Side-chain swaps in an antibody Fv against UPF0235 protein KDK74_05485

The target is UPF0235 protein KDK74_05485 from Opitutaceae: MNSCLITIKAVPNAARSEIIGWMGDVLKVRLKAPPVDGKANAELCRFLAATLGLPKSAVTLATGGSSREKRVRIEDLTLDEVHRQITRP

The starting Fv, with heavy (H:) and light (L:) chains each numbered sequentially: VH: EVQLQQSGAELVRPGALVKLSCKASGFTDSDYQIHWVKQRPEQGLELIGWIVMEYRYPIYDPKFQDKASITADTSSNTAYLQLSSLTSEDTAVYYCARRTPRGIDYWGQGTTLTVSS VL: DIKMTQSPSSMSASLGESVTITCKASRDISKKLSWYQQKPWKSPKTLIYYANKLQDGVPSRFSGSGSGQDYSLTISSLESDDTATYYCLQSSSIPWTFGSGTKLELK

This is the structural model for those sequences.
């Protein structure tokens, strides 16, 4: 039942998708997709869902579709749980 | 037939390094995780970490962060667990397991590692 | 870390009986709990995922229940083949933590 919003700083056009780390409450993520036609946004959500072991539908873009700084809604995890699952790269 | 096939038993000396493998076959999806689990008779089951096969991005239990390295080769659908600076505490059976959002659905047969002088 | 307290640590029961194994989490894990069976010298097998959902190929005499911090595995109509160690696993928070196991023997 728990959900959270996290702030993402996305770097598109990378050789592979990967988590760079946390900058305070902002998660920096490198994405292997171009920043066009929603491709980077789709890749971000898919990558986070796979990394967190969640269904694809559990990770959705809330705001920032055309911005490098995005807000992503994550279902079934609290913000603390997300931090715990990602702070050990 | 879907399965996870692990590499054979290993007998190694303290201080050595070993790399165990887990080959996934028969799966059509690519966004699953491969988990590595350590089992010692008196200690039960411990998660070491996992890797998402498609992204080759590993996540570790902090307790194993300096001991283990998890990698994957997507062309062969094989995940690897490398253990370094081996001691007798590393003697165990190591399992790989596939996790999807619906949970773990397949387990490998296990690989016995023995660290002996 | 989320601590999983599994009980009992061992038990004996007769063929045809019903037994219940419990796992208590140190915090709410929102049904992110699974149950595994491990027979001697064999790899674990998944019985239950998401607290109460039966894995494909698992007999319906296995059932799971619970929410919040408290979870149970019930095995009805025990068969000799049910001799095994049973483990729970929480997957709510890293590190994922297993219960200490329940060794079940049939008399």
């Amino acid at each position: 039942m728990n959900s959270c919003l996290i702030t993402i700083k996305a770097v598109p056009n990378a050789a592979r998708s990967e988590i760079i780390g946390w900058m305070g409450d902002v998660l920096k993520v490198r994405l292997k997709a171009p920043p066009v036609d929603g491709k980077a946004n789709a890749e971000l959500c898919r990558f986070l869902a796979a990394t967190l072991g969640l269904p694809k539908s559990a990770v959705t873009l809330a705001t920032g579709g055309s911005s490098r700084e995005k807000r992503v809604r994550i279902e079934d995890l609290t913000l603390d749980e997300v931090h715990r699952q990602i702070t050990r790269p | 037939e879907v399965q996870l096939q692990q590499s054979g038993a290993e007998l190694v000396r303290p201080g050595a390094l070993v790399k165990l493998s887990c080959k996934a076959s028969g799966f059509t999806d690519s966004d699953y995780q491969i988990h590595w689990v350590k089992q010692r008779p008196e200690q039960g089951l411990e998660l070491i970490g996992w890797i998402v096969m498609e992204y080759r991005y590993p996540i570790y239990d902090p307790k194993f962060q300096d001991k283990a390295s998890i990698t994957a080769d997507t062309s062969s659908n094989t995940a690897y667990l490398q253990l370094s600076s081996l001691t007798s505490e590393d003697t165990a059976v190591y399992y790989c397991a596939r996790r999807t959002p619906r949970g773990i659905d397949y387990w490998g047969q296990g690989t016995t590692l023995t660290v002996s002088s | 870390d989320i601590k999983m307290t599994q009980s009992p640590s061992s038990m004996s029961a007769s063929l045809g009986e019903s037994v219940t194994i419990t796992c208590k989490a140190s915090r709410d894990i929102s049904k992110k709990l699974s149950w595994y069976q491990q027979k001697p010298w064999k790899s674990p097998k998944t019985l239950i995922y998401y607290a109460n959902k039966l894995q494909d190929g698992v007999p319906s005499r296995f059932s799971g229940s619970g929410s919040g911090q408290d979870y149970s595995l019930t095995i009805s109509s025990l068969e000799s083949d049910d001799t095994a160690t049973y483990y729970c696993l929480q997957s709510s928070s890293i590190p994922w933590t297993f219960g200490s196991g329940t060794k079940l023997e049939l008399k």

Every structure and outcome here comes from computation, and none has been measured in an experiment.

1. The first design is H:V52F+L:S93Q. H:V52, in CDR-H2, rests against target A50, while L:S93, in CDR-L3, only grazes target R84. This mutant should bind the target far less avidly than the starting Fv, which remains the working design. The model cannot place it reliably, so its contacts are unknown. A phenyl ring may be too bulky where valine meets the target helix, though the glutamine could also contribute.

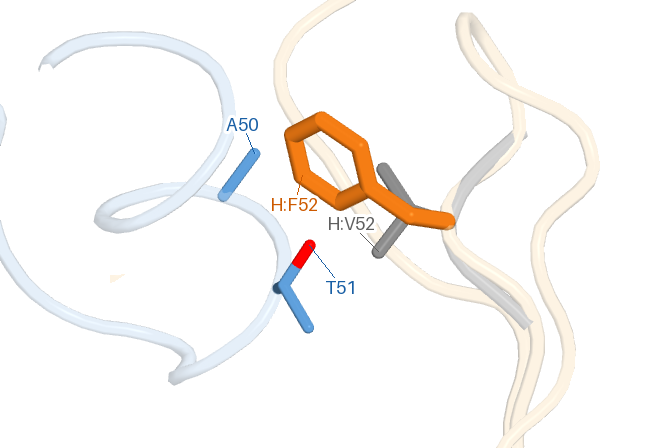
H:V52F overlaid on the earlier pose, with the old side chain in gray, the new one in orange, and target A50 and T51 in blue. Dashes in these pictures mark polar contacts in a single prediction; some don't hold up in repeat predictions, and the text doesn't count them.

2. Next comes H:Y55L+L:K32G. H:Y55 lies against target S17, E43, F47 and A50 and hydrogen-bonds to E43 and R46. L:K32 hydrogen-bonds to the backbone of target D76 and touches L77. Per the model, the pair probably lowers affinity sharply. No trustworthy pose emerges. Leucine may cover this patch less well than a flat ring, and glycine removes a contacting side chain from CDR-L1.

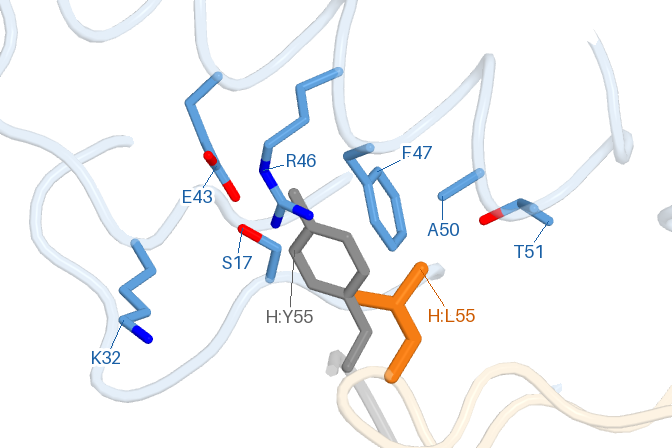
H:Y55L among target S17, E43, R46, F47 and A50.

3. H:V52F+L:I94T changes the valine beside target A50 and a CDR-L3 isoleucine that leans on target R84 and Q85. With both in place, predicted binding is much weaker than for the working design. The binding geometry is unresolved. Suspicion falls on H:V52F, shared with design 1, but the smaller, more polar threonine may cost packing too.

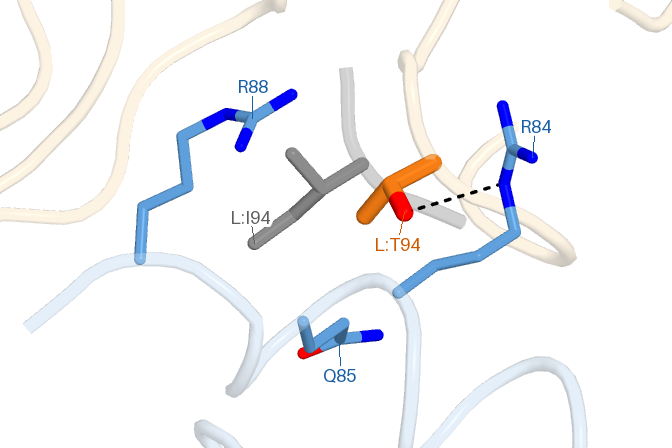
L:I94T beside target R84, Q85 and R88.

4. H:S30T+L:K53N alters residues in CDR-H1 and CDR-L2, neither in consistent contact with the target. The mutant should bind about as well as the working design, and the swaps are not kept. The new residues also make no lasting contact, which suggests that these positions tolerate modest changes. Elsewhere, H:Y57 loses its packing against target E18 at no evident cost.

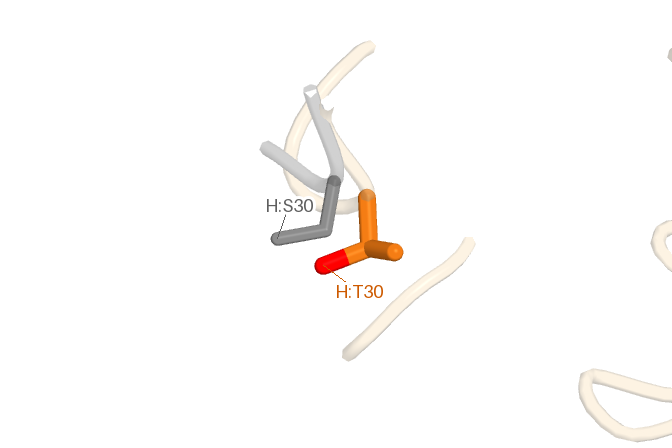
H:S30T, with no target residue near enough to draw.

5. In H:R99S+L:K32N, the CDR-H3 arginine being replaced just brushes target L52 and G53, while the lysine reaches the target's D76 backbone and L77. Per the model, these swaps probably lower affinity. Neither new residue holds a contact, and the pose shifts. H:D31 gains a salt bridge to target R46, and H:W50 replaces H:Q33 in bonding to the target T51 backbone. H:Y55 and H:Y57 lose packing against target E43 and E18, respectively. Asparagine may lack lysine's reach, or the arginine may help shape its loop.

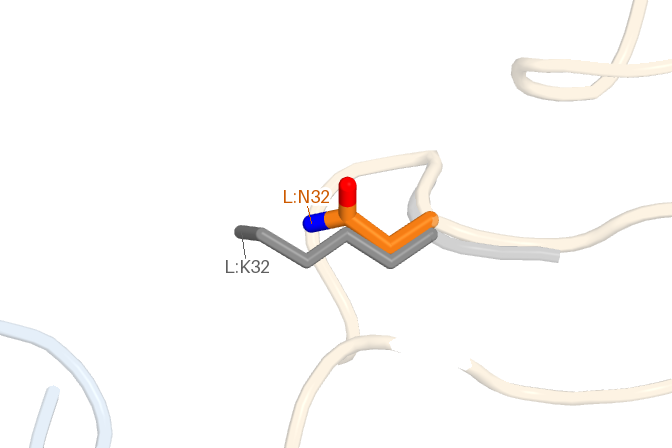
L:K32N with the old binder overlaid on the new pose and no target residue within drawing range.

6. L:R27Y+L:S92A replaces an arginine lying against the similarly charged target R84 and a serine that hydrogen-bonds to target E81. With these swaps, modelled binding is about the same, so the working design stands. L:Y27 makes no persistent contact, and L:A92 only skims target E81 and Q85. Relief of charge repulsion might offset the lost hydrogen bond, or neither interaction may matter much.

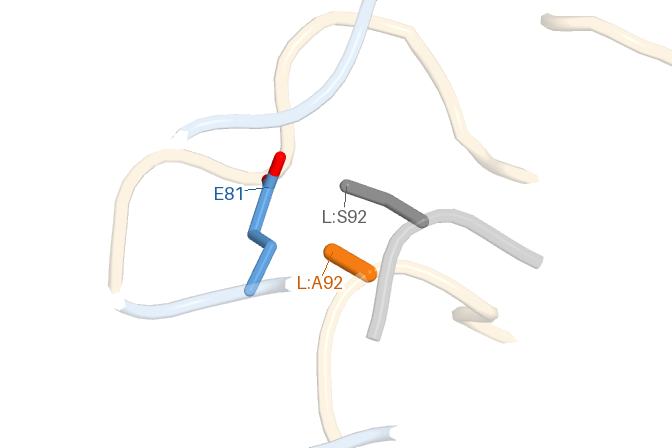
L:S92A next to target E81.

7. H:V52M+L:W96Y swaps the valine on target A50 and a CDR-L3 tryptophan with no regular target contact. This mutant should bind less avidly than the working design. Its pose is too uncertain to interpret. Methionine may fit the valine's site poorly, while L:W96 sits where antibodies often pack their heavy and light domains together, so an indirect effect is also possible.

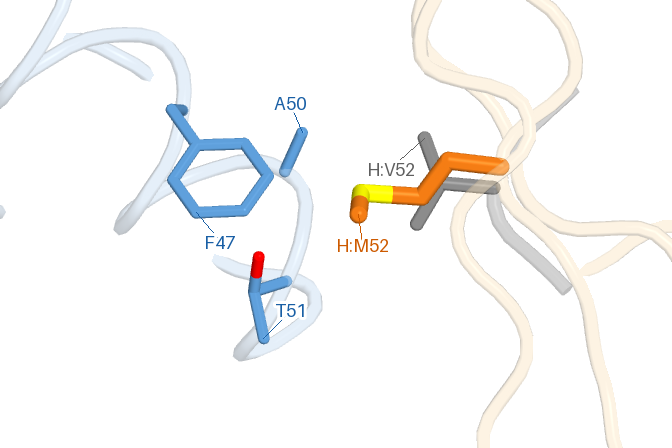
H:V52M near target F47, A50 and T51.

8. L:K32I+L:S93W changes the lysine that meets target D76 and L77 and the serine at the edge of target R84. Per the model, the combination probably causes a large drop in affinity. There is no dependable pose to inspect. Isoleucine's side chain cannot donate lysine's hydrogen bond, and tryptophan adds considerable bulk, so either could be responsible.

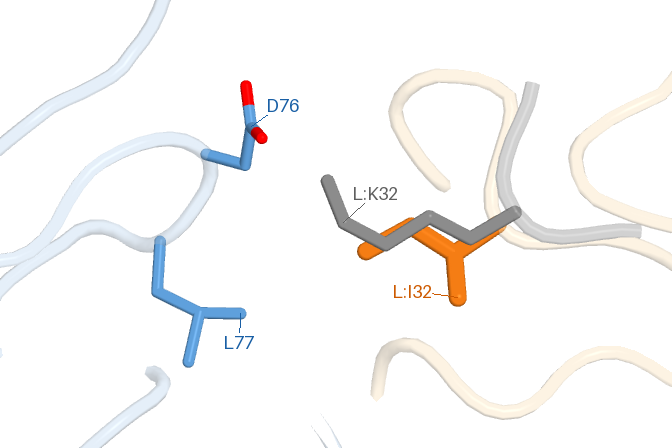
L:K32I alongside target D76 and L77.

9. H:Y55R+L:I94H replaces the tyrosine seated among target S17, E43, F47 and A50 and the isoleucine against target R84 and Q85. With this pair in place, binding is expected to be far weaker than for the working design. The model settles on no clear arrangement. Arginine could in principle pair with target E43, but it would bring positive charge close to target R46 and the nonpolar F47. The histidine's share is unknown.

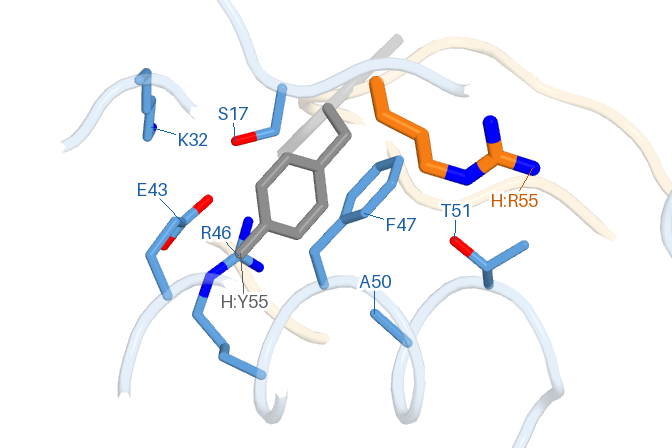
H:Y55R with target S17, E43, R46, F47 and A50.

10. H:Y55K+H:R99D changes the same tyrosine, along with the arginine that lightly touches target L52 and G53. The mutant should bind much less avidly than the working design. No contacts can be assigned with confidence. A flexible, charged lysine is plausibly a poor substitute for a ring against target F47 and A50, and reversing a charge at the base of CDR-H3 may disturb that loop.

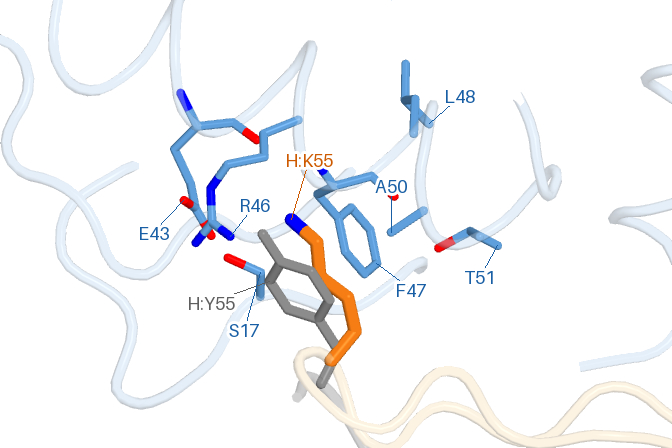
H:Y55K overlaid on the earlier pose, near target E43, R46, F47 and A50.

11. Both swaps in H:V52A+H:Y57G fall in CDR-H2, where the valine touches target A50 and the tyrosine covers target E18, I19 and P89. Per the model, they probably reduce affinity greatly. The complex has no reliable pose. Both remove packing surface, and glycine may loosen the loop. Larger and smaller replacements for H:V52 have now fared poorly, hinting at a close fit, although each came with another swap.

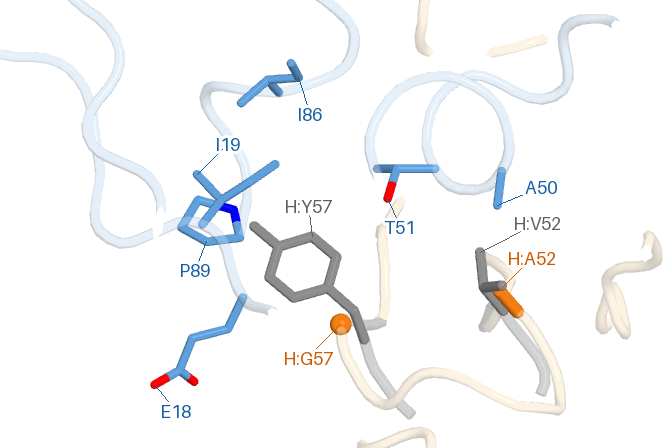
H:V52A+H:Y57G overlaid on the earlier pose, with target E18, I19, A50 and P89.

12. H:Y55I+H:P101S replaces the tyrosine on the patch around target F47 and a CDR-H3 proline nestled against target L54 and P55. With both in place, computed binding is far weaker than for the working design. The Fv's placement is uncertain. Branched isoleucine may not reproduce the ring's broad face, and serine gives up proline's rigidity and nonpolar surface.

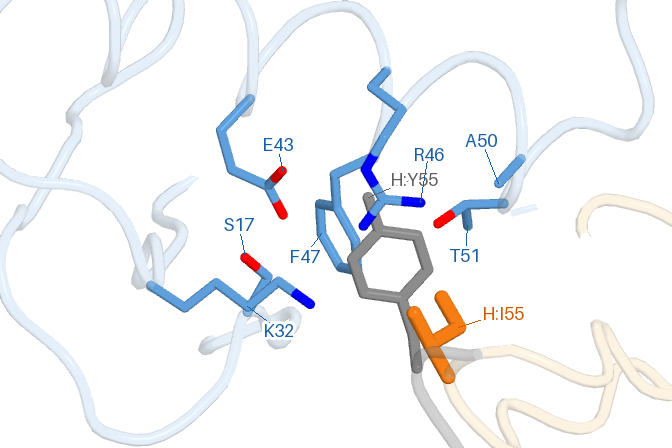
H:Y55I amid target S17, E43, R46, F47 and A50.

13. H:Y55I+L:I94Y repeats that tyrosine swap near target F47 and changes the isoleucine touching target R84 and Q85. This mutant should bind less avidly than the working design. Again there is no pose firm enough to read. The loss is milder than in design 12, so the partner swap seems to matter, but both results fit the idea that isoleucine suits H:55 poorly.

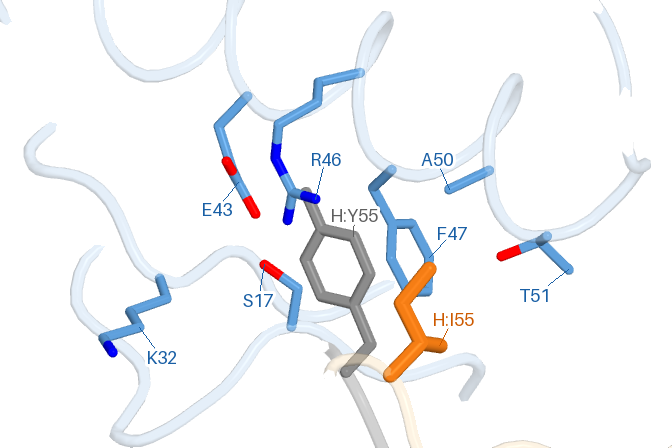
H:Y55I in this design, with target S17, E43, R46, F47 and A50.

14. H:E54S+H:Y55F alters neighbors in CDR-H2. H:E54 forms a salt bridge with target R46, and H:Y55 hydrogen-bonds to target E43 and R46 while packing around F47. Per the model, the pair probably boosts affinity by a large margin, and it becomes the working design. H:F55 keeps the packing against target S17, E43, F47 and A50 and extends it to R46. H:S54 hardly reaches that arginine, which now forms a salt bridge with H:D31. Taken with the leucine, isoleucine, arginine and lysine designs, this suggests that the aromatic ring matters and its hydroxyl is dispensable. The gain cannot be assigned to either swap alone.

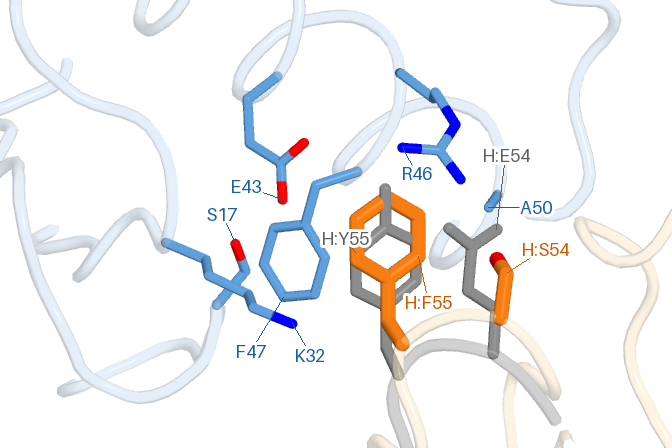
H:E54S+H:Y55F beside target S17, E43, R46, F47 and A50.

15. On that background comes H:R102K+L:S30N. H:R102 has no stable target contact, and L:S30 hydrogen-bonds to target E81 in the working design. With these swaps in place, predicted binding is stronger, and both are carried forward. L:N30 keeps the hydrogen bond and also packs against target E81, while L:K32 loses its packing on target L77. The longer amide may meet the glutamate more snugly. H:K102 makes no consistent contact, so the contacts cannot explain any part it plays.

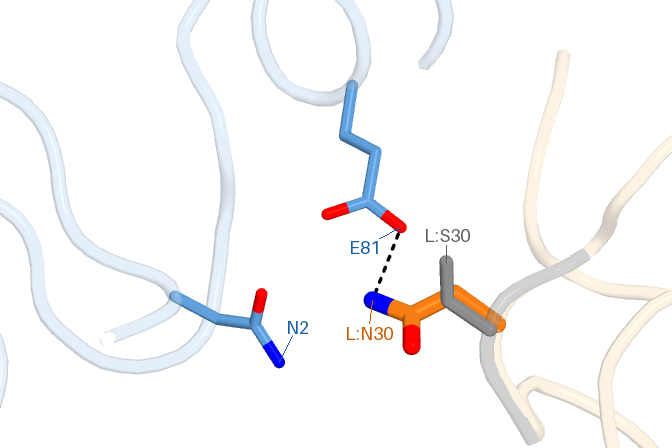
L:S30N near target N2 and E81.

16. In H:D31Y+L:S93E, the outgoing aspartate lies against target R46 and forms salt bridges with it and target K56, while the serine now rests on target R84. The mutant should bind less avidly than the working design, and it is not kept. H:Y31 hydrogen-bonds to the backbone of target A49, A50 and L54 and packs against A49, A50 and K56. L:E93 adds a salt bridge to target R84, but L:R27 loses its bridge to target D80. The lost charge pairs may be worth more than the new contacts.

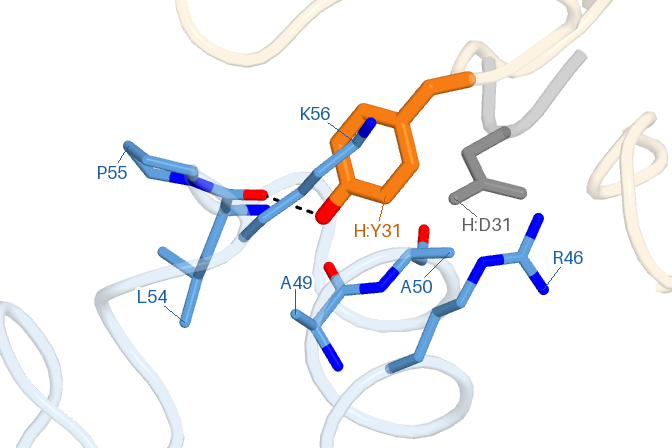
H:D31Y with target R46, A49, A50, L54 and K56.

The best design overall is design 15, carrying H:E54S+H:Y55F+H:R102K+L:S30N: VH: EVQLQQSGAELVRPGALVKLSCKASGFTDSDYQIHWVKQRPEQGLELIGWIVMSFRYPIYDPKFQDKASITADTSSNTAYLQLSSLTSEDTAVYYCARRTPKGIDYWGQGTTLTVSS VL: DIKMTQSPSSMSASLGESVTITCKASRDINKKLSWYQQKPWKSPKTLIYYANKLQDGVPSRFSGSGSGQDYSLTISSLESDDTATYYCLQSSSIPWTFGSGTKLELK

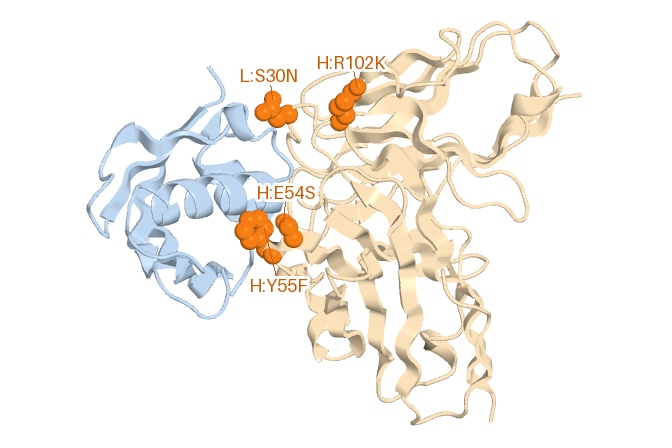
The final complex, with the target in pale blue, the Fv in pale orange, and side chains that differ from the start as orange spheres.

This Fv is predicted to bind far better than the starting one, with moderate confidence in its modelled interface. Because the swaps all came in pairs, preferences at individual positions remain inferences.

On the heavy chain, the predictions favor close packing around the target helix bearing R46, F47 and A50. That means an aromatic ring at H:55, best seen as phenylalanine with serine at H:54, and a compact valine at H:52. They also favor retaining H:Y57 against target E18, I19, F47 and T51, and H:P101 against target L54 and P55. Polar contacts flank this packing: an acidic H:31 pairs with target R46 and K56, and H:Q33 hydrogen-bonds to the backbone of target A50 and T51.

On the light chain, the predictions favor polar partners for target E81, namely asparagine at L:30 and lysine at L:32, which forms a salt bridge with it in the final model. A small serine at L:93 and isoleucine at L:94 lie against target R84 and Q85, respectively, supported by backbone hydrogen bonds from CDR-L3.

The predictions disfavor designs that put aliphatic or positively charged residues at H:55, resize H:V52, strip the side-chain contacts of H:Y57 or H:P101, enlarge L:S93, or replace H:R99, L:K32 or L:I94. They also caution against trading the salt bridges of H:D31 for new contacts, however attractive those look.